The target is a transcriptional regulator from Polynucleobacter: MKLEFIGPASLLENGNVAFPALLDAKPMQCVFSFEALQDLDADGVEKDSLRLFQNHQLKLLSIAENKILAGHAVDGAVHVFSHDLVLD

The starting nanobody, numbered sequentially along its chain, is: QVQLQESGGGLVQPGGSLRLSCTASESIFILNSMGWYRQISGKERELVARINIGDGSTDYSDSVKGRFTITRDNTKNTVYLQMNSLKRGDTAVYYCNARRLVGSFMLGIWGQGTQVTVSS

Backbone model:
Amino acid sequence: MKLEFIGPASLLENGNVAFPALLDAKPMQCVFSFEALQDLDADGVEKDSLRLFQNHQLKLLSIAENKILAGHAVDGAVHVFSHDLVLD
Amino acid sequence: QVQLQESGGGLVQPGGSLRLSCTASESIFILNSMGWYRQISGKERELVARINIGDGSTDYSDSVKGRFTITRDNTKNTVYLQMNSLKRGDTAVYYCNARRLVGSFMLGIWGQGTQVTVSS
């Protein structure tokens, strides 16, 4: 299984962040919820979802990787929610 | 996190030359490769040139071979794209890209892009 996080991150209209990837050369989208991004901001001062994603990028991508390896991708996408942050 | 900063874009006449620079915010030796992609308006990003950091090997798209040259300065954490014999079809936003192995996955890192316009 070969996973490559291609990027760049992009902001969706609902405040979620999408990050394109390839799994065994096939397209995979990683989607990070606005709520999950807010939960990572311990001081609660950053409102820009892209900046929140960038500040925590490696942690967020590692969570997405774990969900992909656990078989939780649906229709070529994996979604990272607030409850996924407590799994580490 | 590694950040990439491009410079050197601009307006040039057909047949002219430009040199693009891309500087990494950390040592390039933590990267697997650095290089350049371009996005012609309305199209997907395509590889232009790449240099493997480990062995120095280079890879070019067929459309730029013989005209473009990628080089690096390891002491400045910078790669350069020398673009000669520019054509109108080279008009695009040029993005610096780096690839880094992070544990078990490969991560792509992108700059913000620099516009190159070839027009008389």

All structures and binding outcomes here come from computational prediction rather than measurement.

## Round 1

Following R99G, S104K and L107I in the binder's CDR3, the predicted complex is far less stable than that of the parent, our starting design. In the parent, R99 forms a salt bridge with target E4, S104 hydrogen-bonds to target E65, and L107 packs against target F19. Glycine cannot keep the salt bridge, and isoleucine moves a branch closer to the backbone. The variant has no reliable placement, so we cannot tell which change matters, and the parent stays.

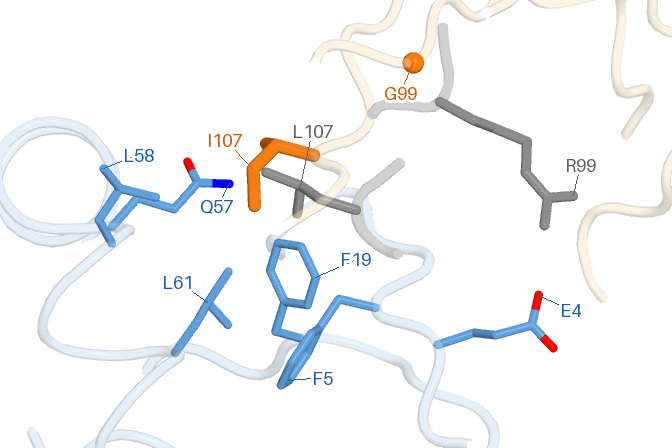
L107I and R99G are shown near target E4, F5, F19 and L61, with old side chains gray, new ones orange and target residues blue. In every panel, a dashed line is a polar contact in that particular model; the description keeps to bonds found in a majority of the models.

## Round 2

The predicted affinity with G103I and L107A trails the parent's by a wide margin. Binder G103 has no steady target contact, while L107 rests on target F19. Shortening the leucine may leave a hydrophobic gap, and replacing glycine restricts the loop, but there is no dependable pose in which to check either idea. Both are dropped.

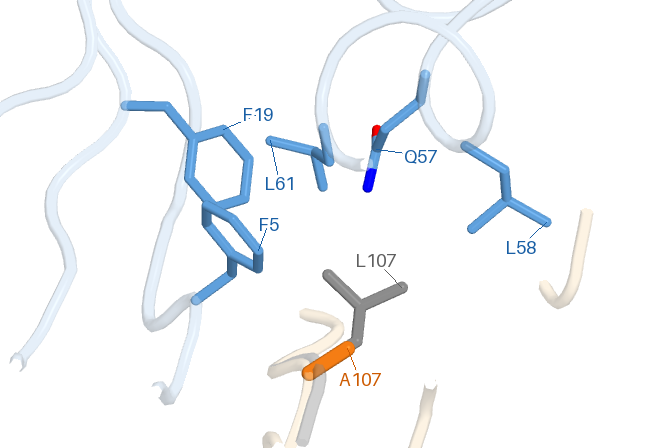
L107A is laid onto the earlier design's pose, near target F5, F19 and L61.

## Round 3

The R99K, F105V and L107F mutations sharply reduce predicted affinity. Parent F105 lies against target L3, F5 and E65, and L107 against target F19. The variant shrinks one hydrophobic side chain, enlarges the other, and shortens the positive residue facing target E4. It fails to dock convincingly, so preserving general chemical character is apparently not enough here.

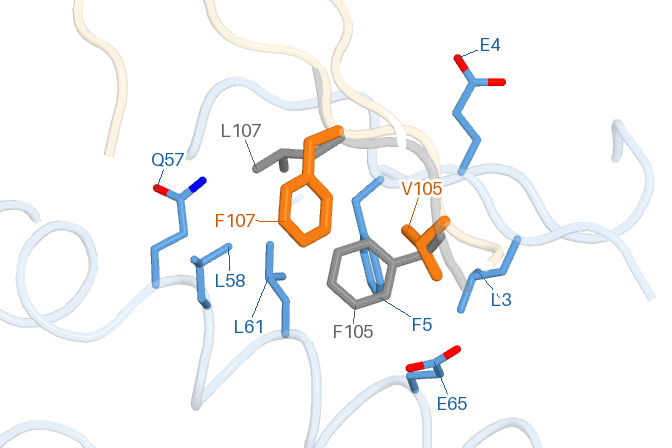
F105V and L107F are superposed on the earlier pose, with target L3, F5, L61 and E65.

## Round 4

Following F105A and G108M, the modelled complex is much less stable. Alanine removes the ring that covers target L3 and F5. Binder G108 hydrogen-bonds to target F5, backbone to backbone, as a strand would at the edge of a sheet. Methionine can in principle do the same, but no trustworthy pose emerges, and the pair is discarded.

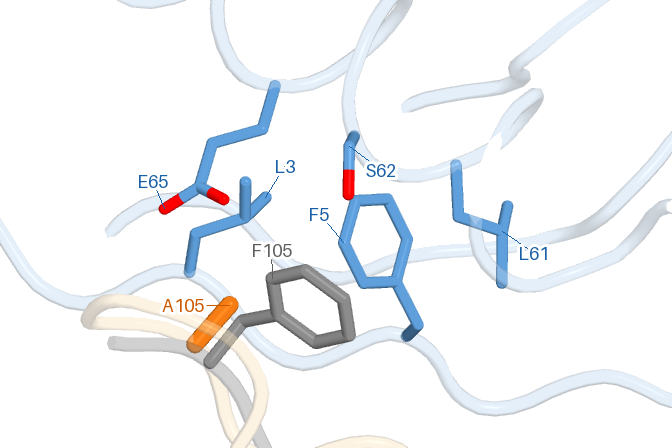
F105A is shown with target L3, F5, L61, S62 and E65.

## Round 5

Computed affinity with S104G, M106I and G108E falls far short of the parent's. Binder M106 pairs its backbone with target L3 and F5 and packs on E4, and G108 continues that pairing. The variant loses the hydroxyl that bonds to target E65 and puts an acid near target E4. Either could be costly, though its placement is too uncertain to say. The parent stands.

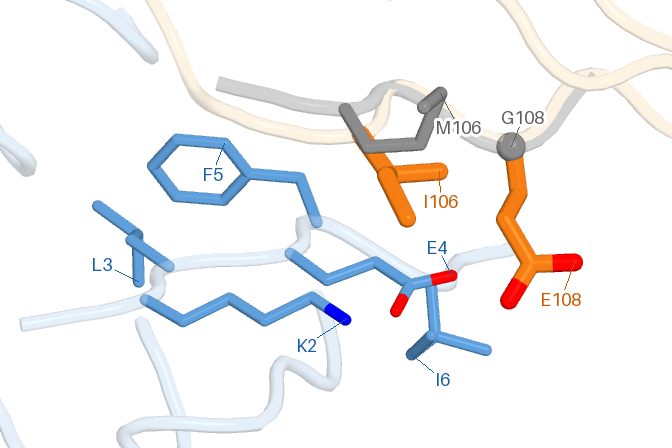
M106I and G108E are laid onto the earlier pose, beside target K2 through I6.

## Round 6

The R100I and G103I mutations enhance predicted affinity. Neither CDR3 position touches the target steadily, before or after, and the contact gained is elsewhere, between binder F29 and target L58. I would infer an indirect effect, perhaps on the loop's shape, without crediting either isoleucine alone. G103I also appeared in round 2, so its effect evidently depends on its company. This variant becomes the parent.

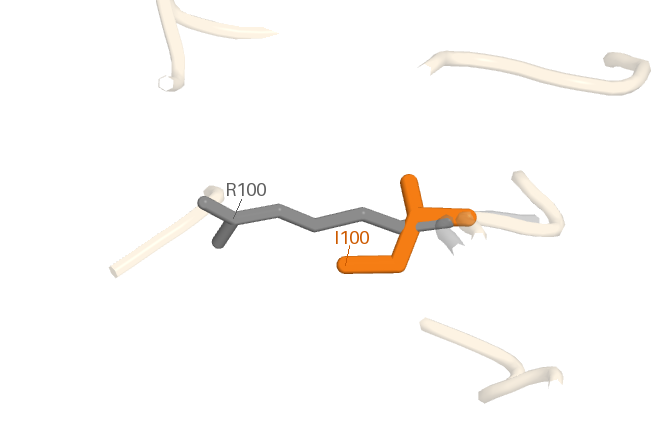
R100I is shown with no target residue close enough to draw.

## Round 7

Following R99K, S104T and G108D, the predicted complex is far less stable than the new parent's. Lysine keeps the charge that pairs with target E4, and threonine keeps a hydroxyl for target E65. Aspartate is the more drastic change, bringing negative charge to the stretch paired with target F5. Repulsion from target E4 is plausible, but the pose is unresolved, and we keep none of these.

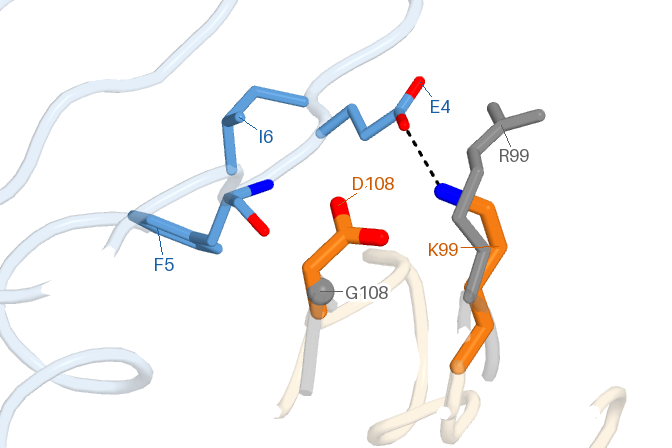
G108D and R99K are shown with target E4, F5 and I6.

## Round 8

The affinity predicted for S104W, L107M and G108D lies well below the parent's. Binder L107 by now packs on both target F19 and L61, and methionine is a modest change there. Tryptophan, however, puts a large ring where a small serine bonds to target E65, and the acid at binder 108 recurs. With no credible pose to separate these effects, the parent is retained.

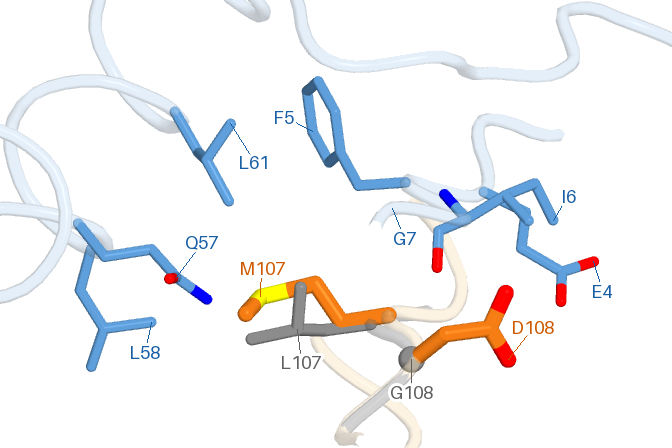
L107M and G108D are superposed on the earlier pose, near target E4, F5, I6 and L61.

## Round 9

The R99H and F105H mutations greatly reduce predicted affinity. Histidine is shorter than arginine and mostly neutral, a poor substitute in the salt bridge to target E4. At binder 105 it offers a polar ring to the hydrophobic target L3 and F5. Both explanations are inferences, since the variant finds no settled position, and it is set aside.

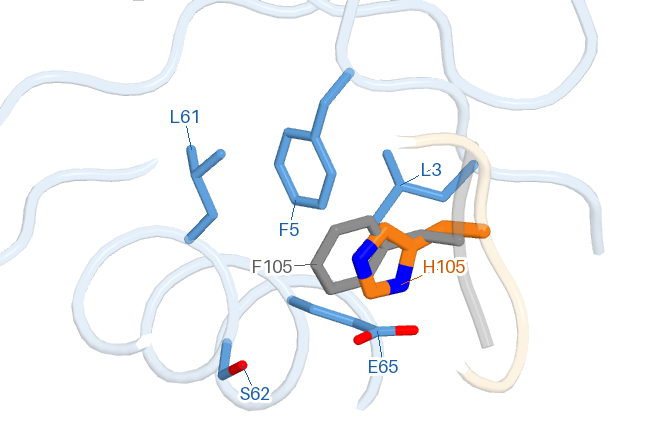
F105H is shown among target L3, F5, L61, S62 and E65.

## Round 10

Following M34V in CDR1, with F105A and L107A in CDR3, the predicted complex is more stable. Binder 34 makes no steady target contact as either residue. A105 still packs on target L3 and F5, and its backbone now hydrogen-bonds to target E65. A107 gives up target F19 and L61 and rests on F5.

The interface also shifts more widely. Binder F29 and V102 leave target L58, and the salt bridge from R99 to target E4 is lost. In exchange the binder's N-terminus engages a target helix: Q1 packs on N55, the V2 backbone bonds to Q57, and Q3 bonds to the backbone of Q54.

Each alanine appeared earlier in a poor variant. My reading is that shrinking both side chains lets the loop reseat, although M34V and the isoleucines inherited from round 6 may contribute. All three mutations carry forward.

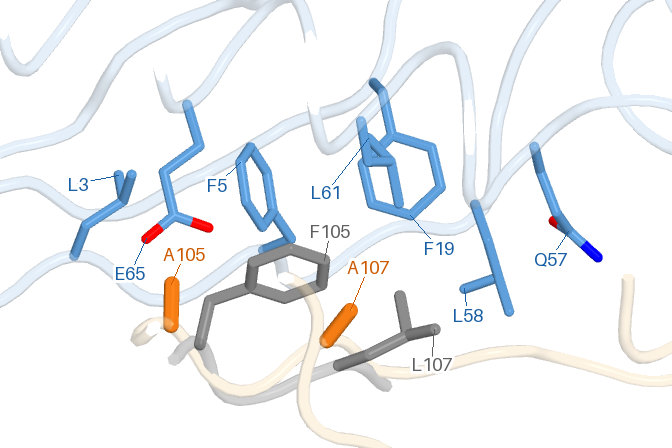
F105A and L107A are shown with target L3, F5, F19, L61 and E65.

## Round 11

The modelled affinity with A105G and G108L is far below that of this parent. Glycine removes the methyl group with which binder A105 meets target L3 and F5, and may loosen the backbone that bonds to target E65. Leucine adds branched bulk where the binder pairs with target F5. The variant cannot be placed reliably, and neither mutation is kept.

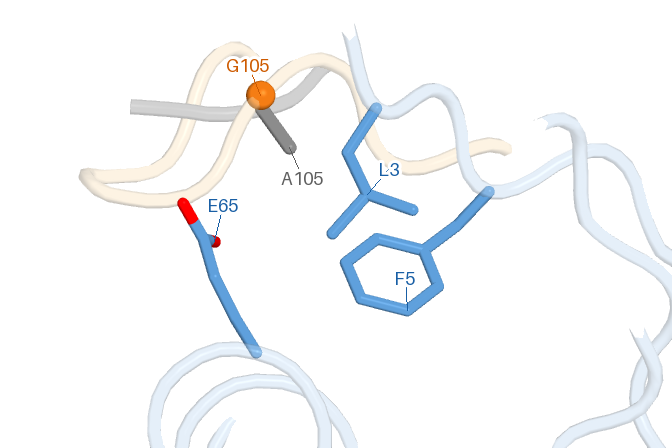
A105G is laid onto the earlier pose, beside target L3, F5 and E65.

## Round 12

The L101R and G108M mutations enhance predicted affinity. Binder 101 has no steady target contact before or after. M108 keeps the backbone pairing with target F5 and adds packing against target I6, which suits a flexible hydrophobic side chain. That is the visible gain, but L101R could act indirectly. Given round 4, methionine's value here probably depends on the surrounding loop. This is the new parent.

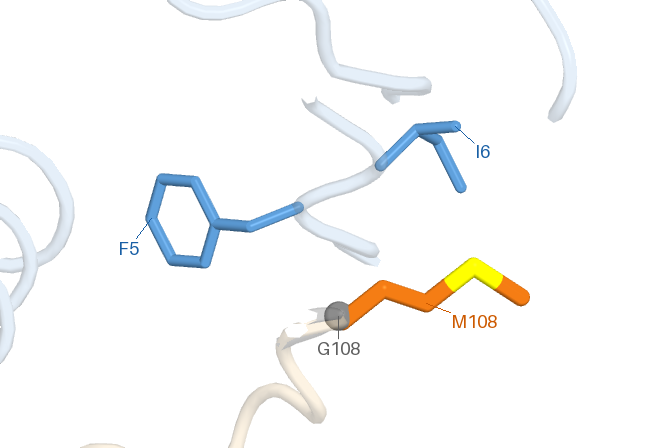
G108M is shown beside target F5 and I6.

## Round 13

Following I100F and I103F, the computed complex is much less stable. Both parent isoleucines now touch the target, I100 at L58 and I103 at S62 and E65, with the I103 backbone also bonding to E65. F100 keeps its contact, but F103 retains only the packing on target E65. Binder V2 and I109 both lose target Q57, suggesting that the added bulk displaces the binder along the helix. The isoleucines stay.

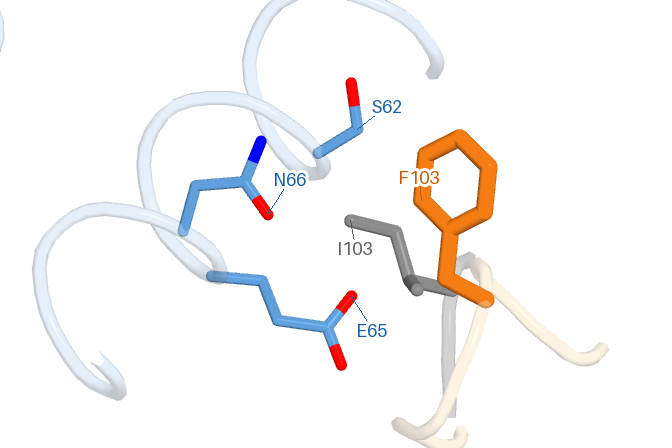
I103F is shown with target S62, E65 and N66.

## Round 14

Predicted affinity with I103Y and I109N trails the parent's badly. Like phenylalanine, Y103 packs on target E65 but loses S62 and the backbone hydrogen bond. The polar N109 only grazes target Q57, against which isoleucine packs. Binder V2 again loses its bond to target Q57, and V102 leaves target F5. The repeated pattern suggests that rings fit poorly at binder 103, though neither is tested alone. The parent stands.

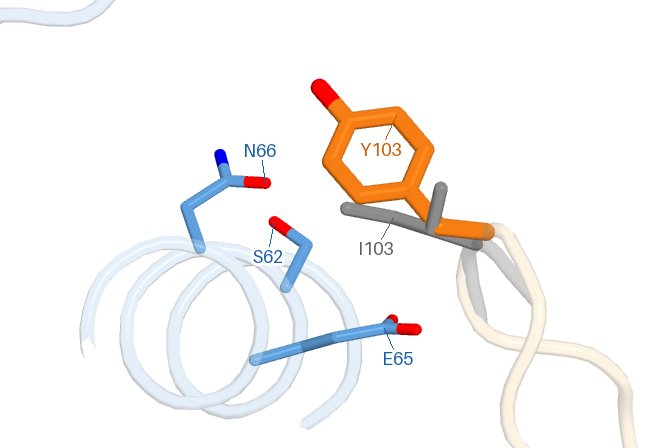
I103Y is shown next to target S62, E65 and N66.

## Round 15

The V102G, I103A and S104K mutations strongly reduce predicted affinity. Binder V102 bridges target F5 on the strand and L61 and S62 on the helix, I103 packs alongside, and S104 bonds to target E65 through both backbone and side chain. The variant strips away much of this packing, and lysine's charge apparently cannot compensate. It has no convincing pose and is dropped.

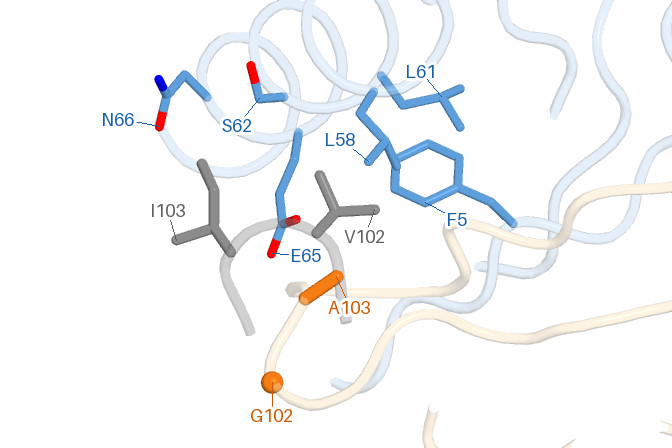
V102G and I103A are superposed on the earlier pose, near target F5, L61, S62 and E65.

## Round 16

Following I103R and A105W, the predicted complex is far less stable. W105 reaches beyond target L3 and F5 to L58, L61 and S62, and hydrogen-bonds to E65. New bonds also link binder M106 to target L3, M108 to Q57, and Q112 to Q54. But R103 has no steady contact, binder V102 leaves target F5 and L61, and binder V2 loses target Q57. Tryptophan may be taking the valine's space, so a well-connected residue need not mean a better interface. We keep the parent.

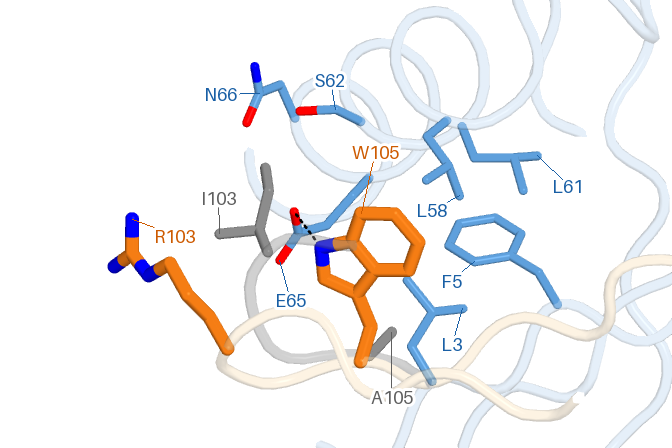
A105W and I103R are shown with target L3, F5, L58, L61, S62 and E65.

## Round 17

The affinity computed for R99D, I100L and A105S falls far below the parent's. Binder R99 only brushes target E4, and D99 has no steady contact. L100 still packs on target L58. S105 keeps alanine's contacts and adds hydrogen bonds to target E65 and the L3 backbone. These contacts do not explain the loss, although aspartate could be repelled by target E4 at a distance. The mutations are discarded.

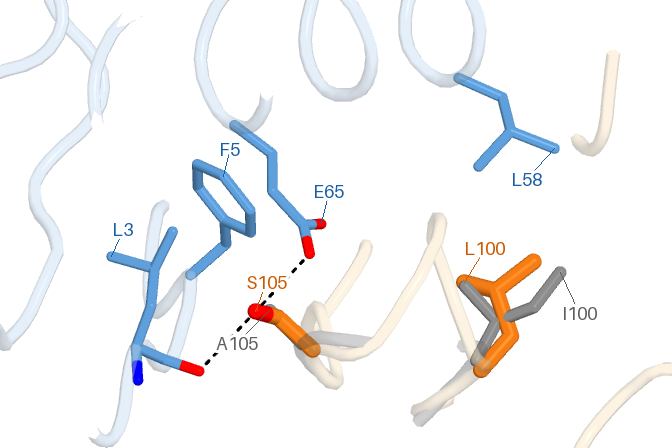
A105S and I100L are shown with target L3, F5, L58 and E65.

## What this target favors

The best design comes from round 12 and carries M34V, R100I, L101R, G103I, F105A, L107A and G108M. It is predicted to bind far better than the start, with a confidently modelled interface.

Its sequence is: QVQLQESGGGLVQPGGSLRLSCTASESIFILNSVGWYRQISGKERELVARINIGDGSTDYSDSVKGRFTITRDNTKNTVYLQMNSLKRGDTAVYYCNARIRVISAMAMIWGQGTQVTVSS

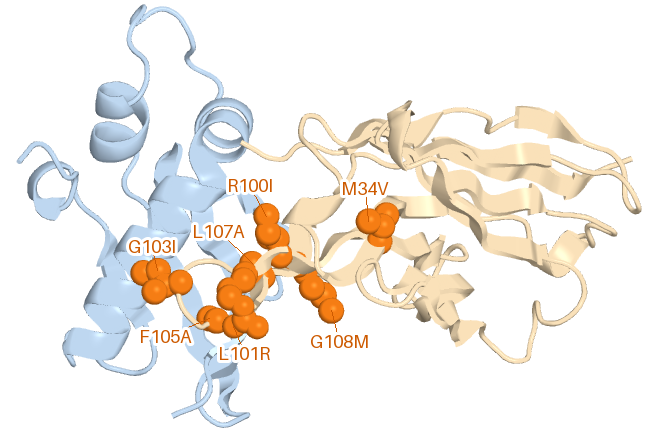
The whole final complex is shown with the target pale blue, the binder pale orange, and side chains that differ from the start as orange spheres.

The predictions favor a CDR3 that pairs with the target's strand while packing against the neighboring helix. The backbones of binder M106 and M108 bond to target F5, and the M108 side chain covers target I6. Framework W110 bonds to the target I6 backbone and packs on G7 and P8, with R45 also on P8.

Along the helix, the models prefer medium aliphatic side chains: binder I100 on target L58, V102 between F5, L61 and S62, I103 on S62 and E65, and I109 on Q57. Target E65 takes hydrogen bonds from the backbone of binder 103 to 105 and from the small S104 side chain. Alanines at binder 105 and 107 are favored together, and the binder's N-terminus holds target N55 through L58. The starting salt bridge to target E4 appears dispensable, although every variant replacing R99 fares poorly.

The predictions argue against rings or arginine at binder 103, acids at 108, replacing S104, stripping the side chains at 102 and 103, or adding bulk that displaces V102. Every mutation was tried in company, so these preferences belong to combinations, and one that disappoints in one loop may deserve another try in a different one.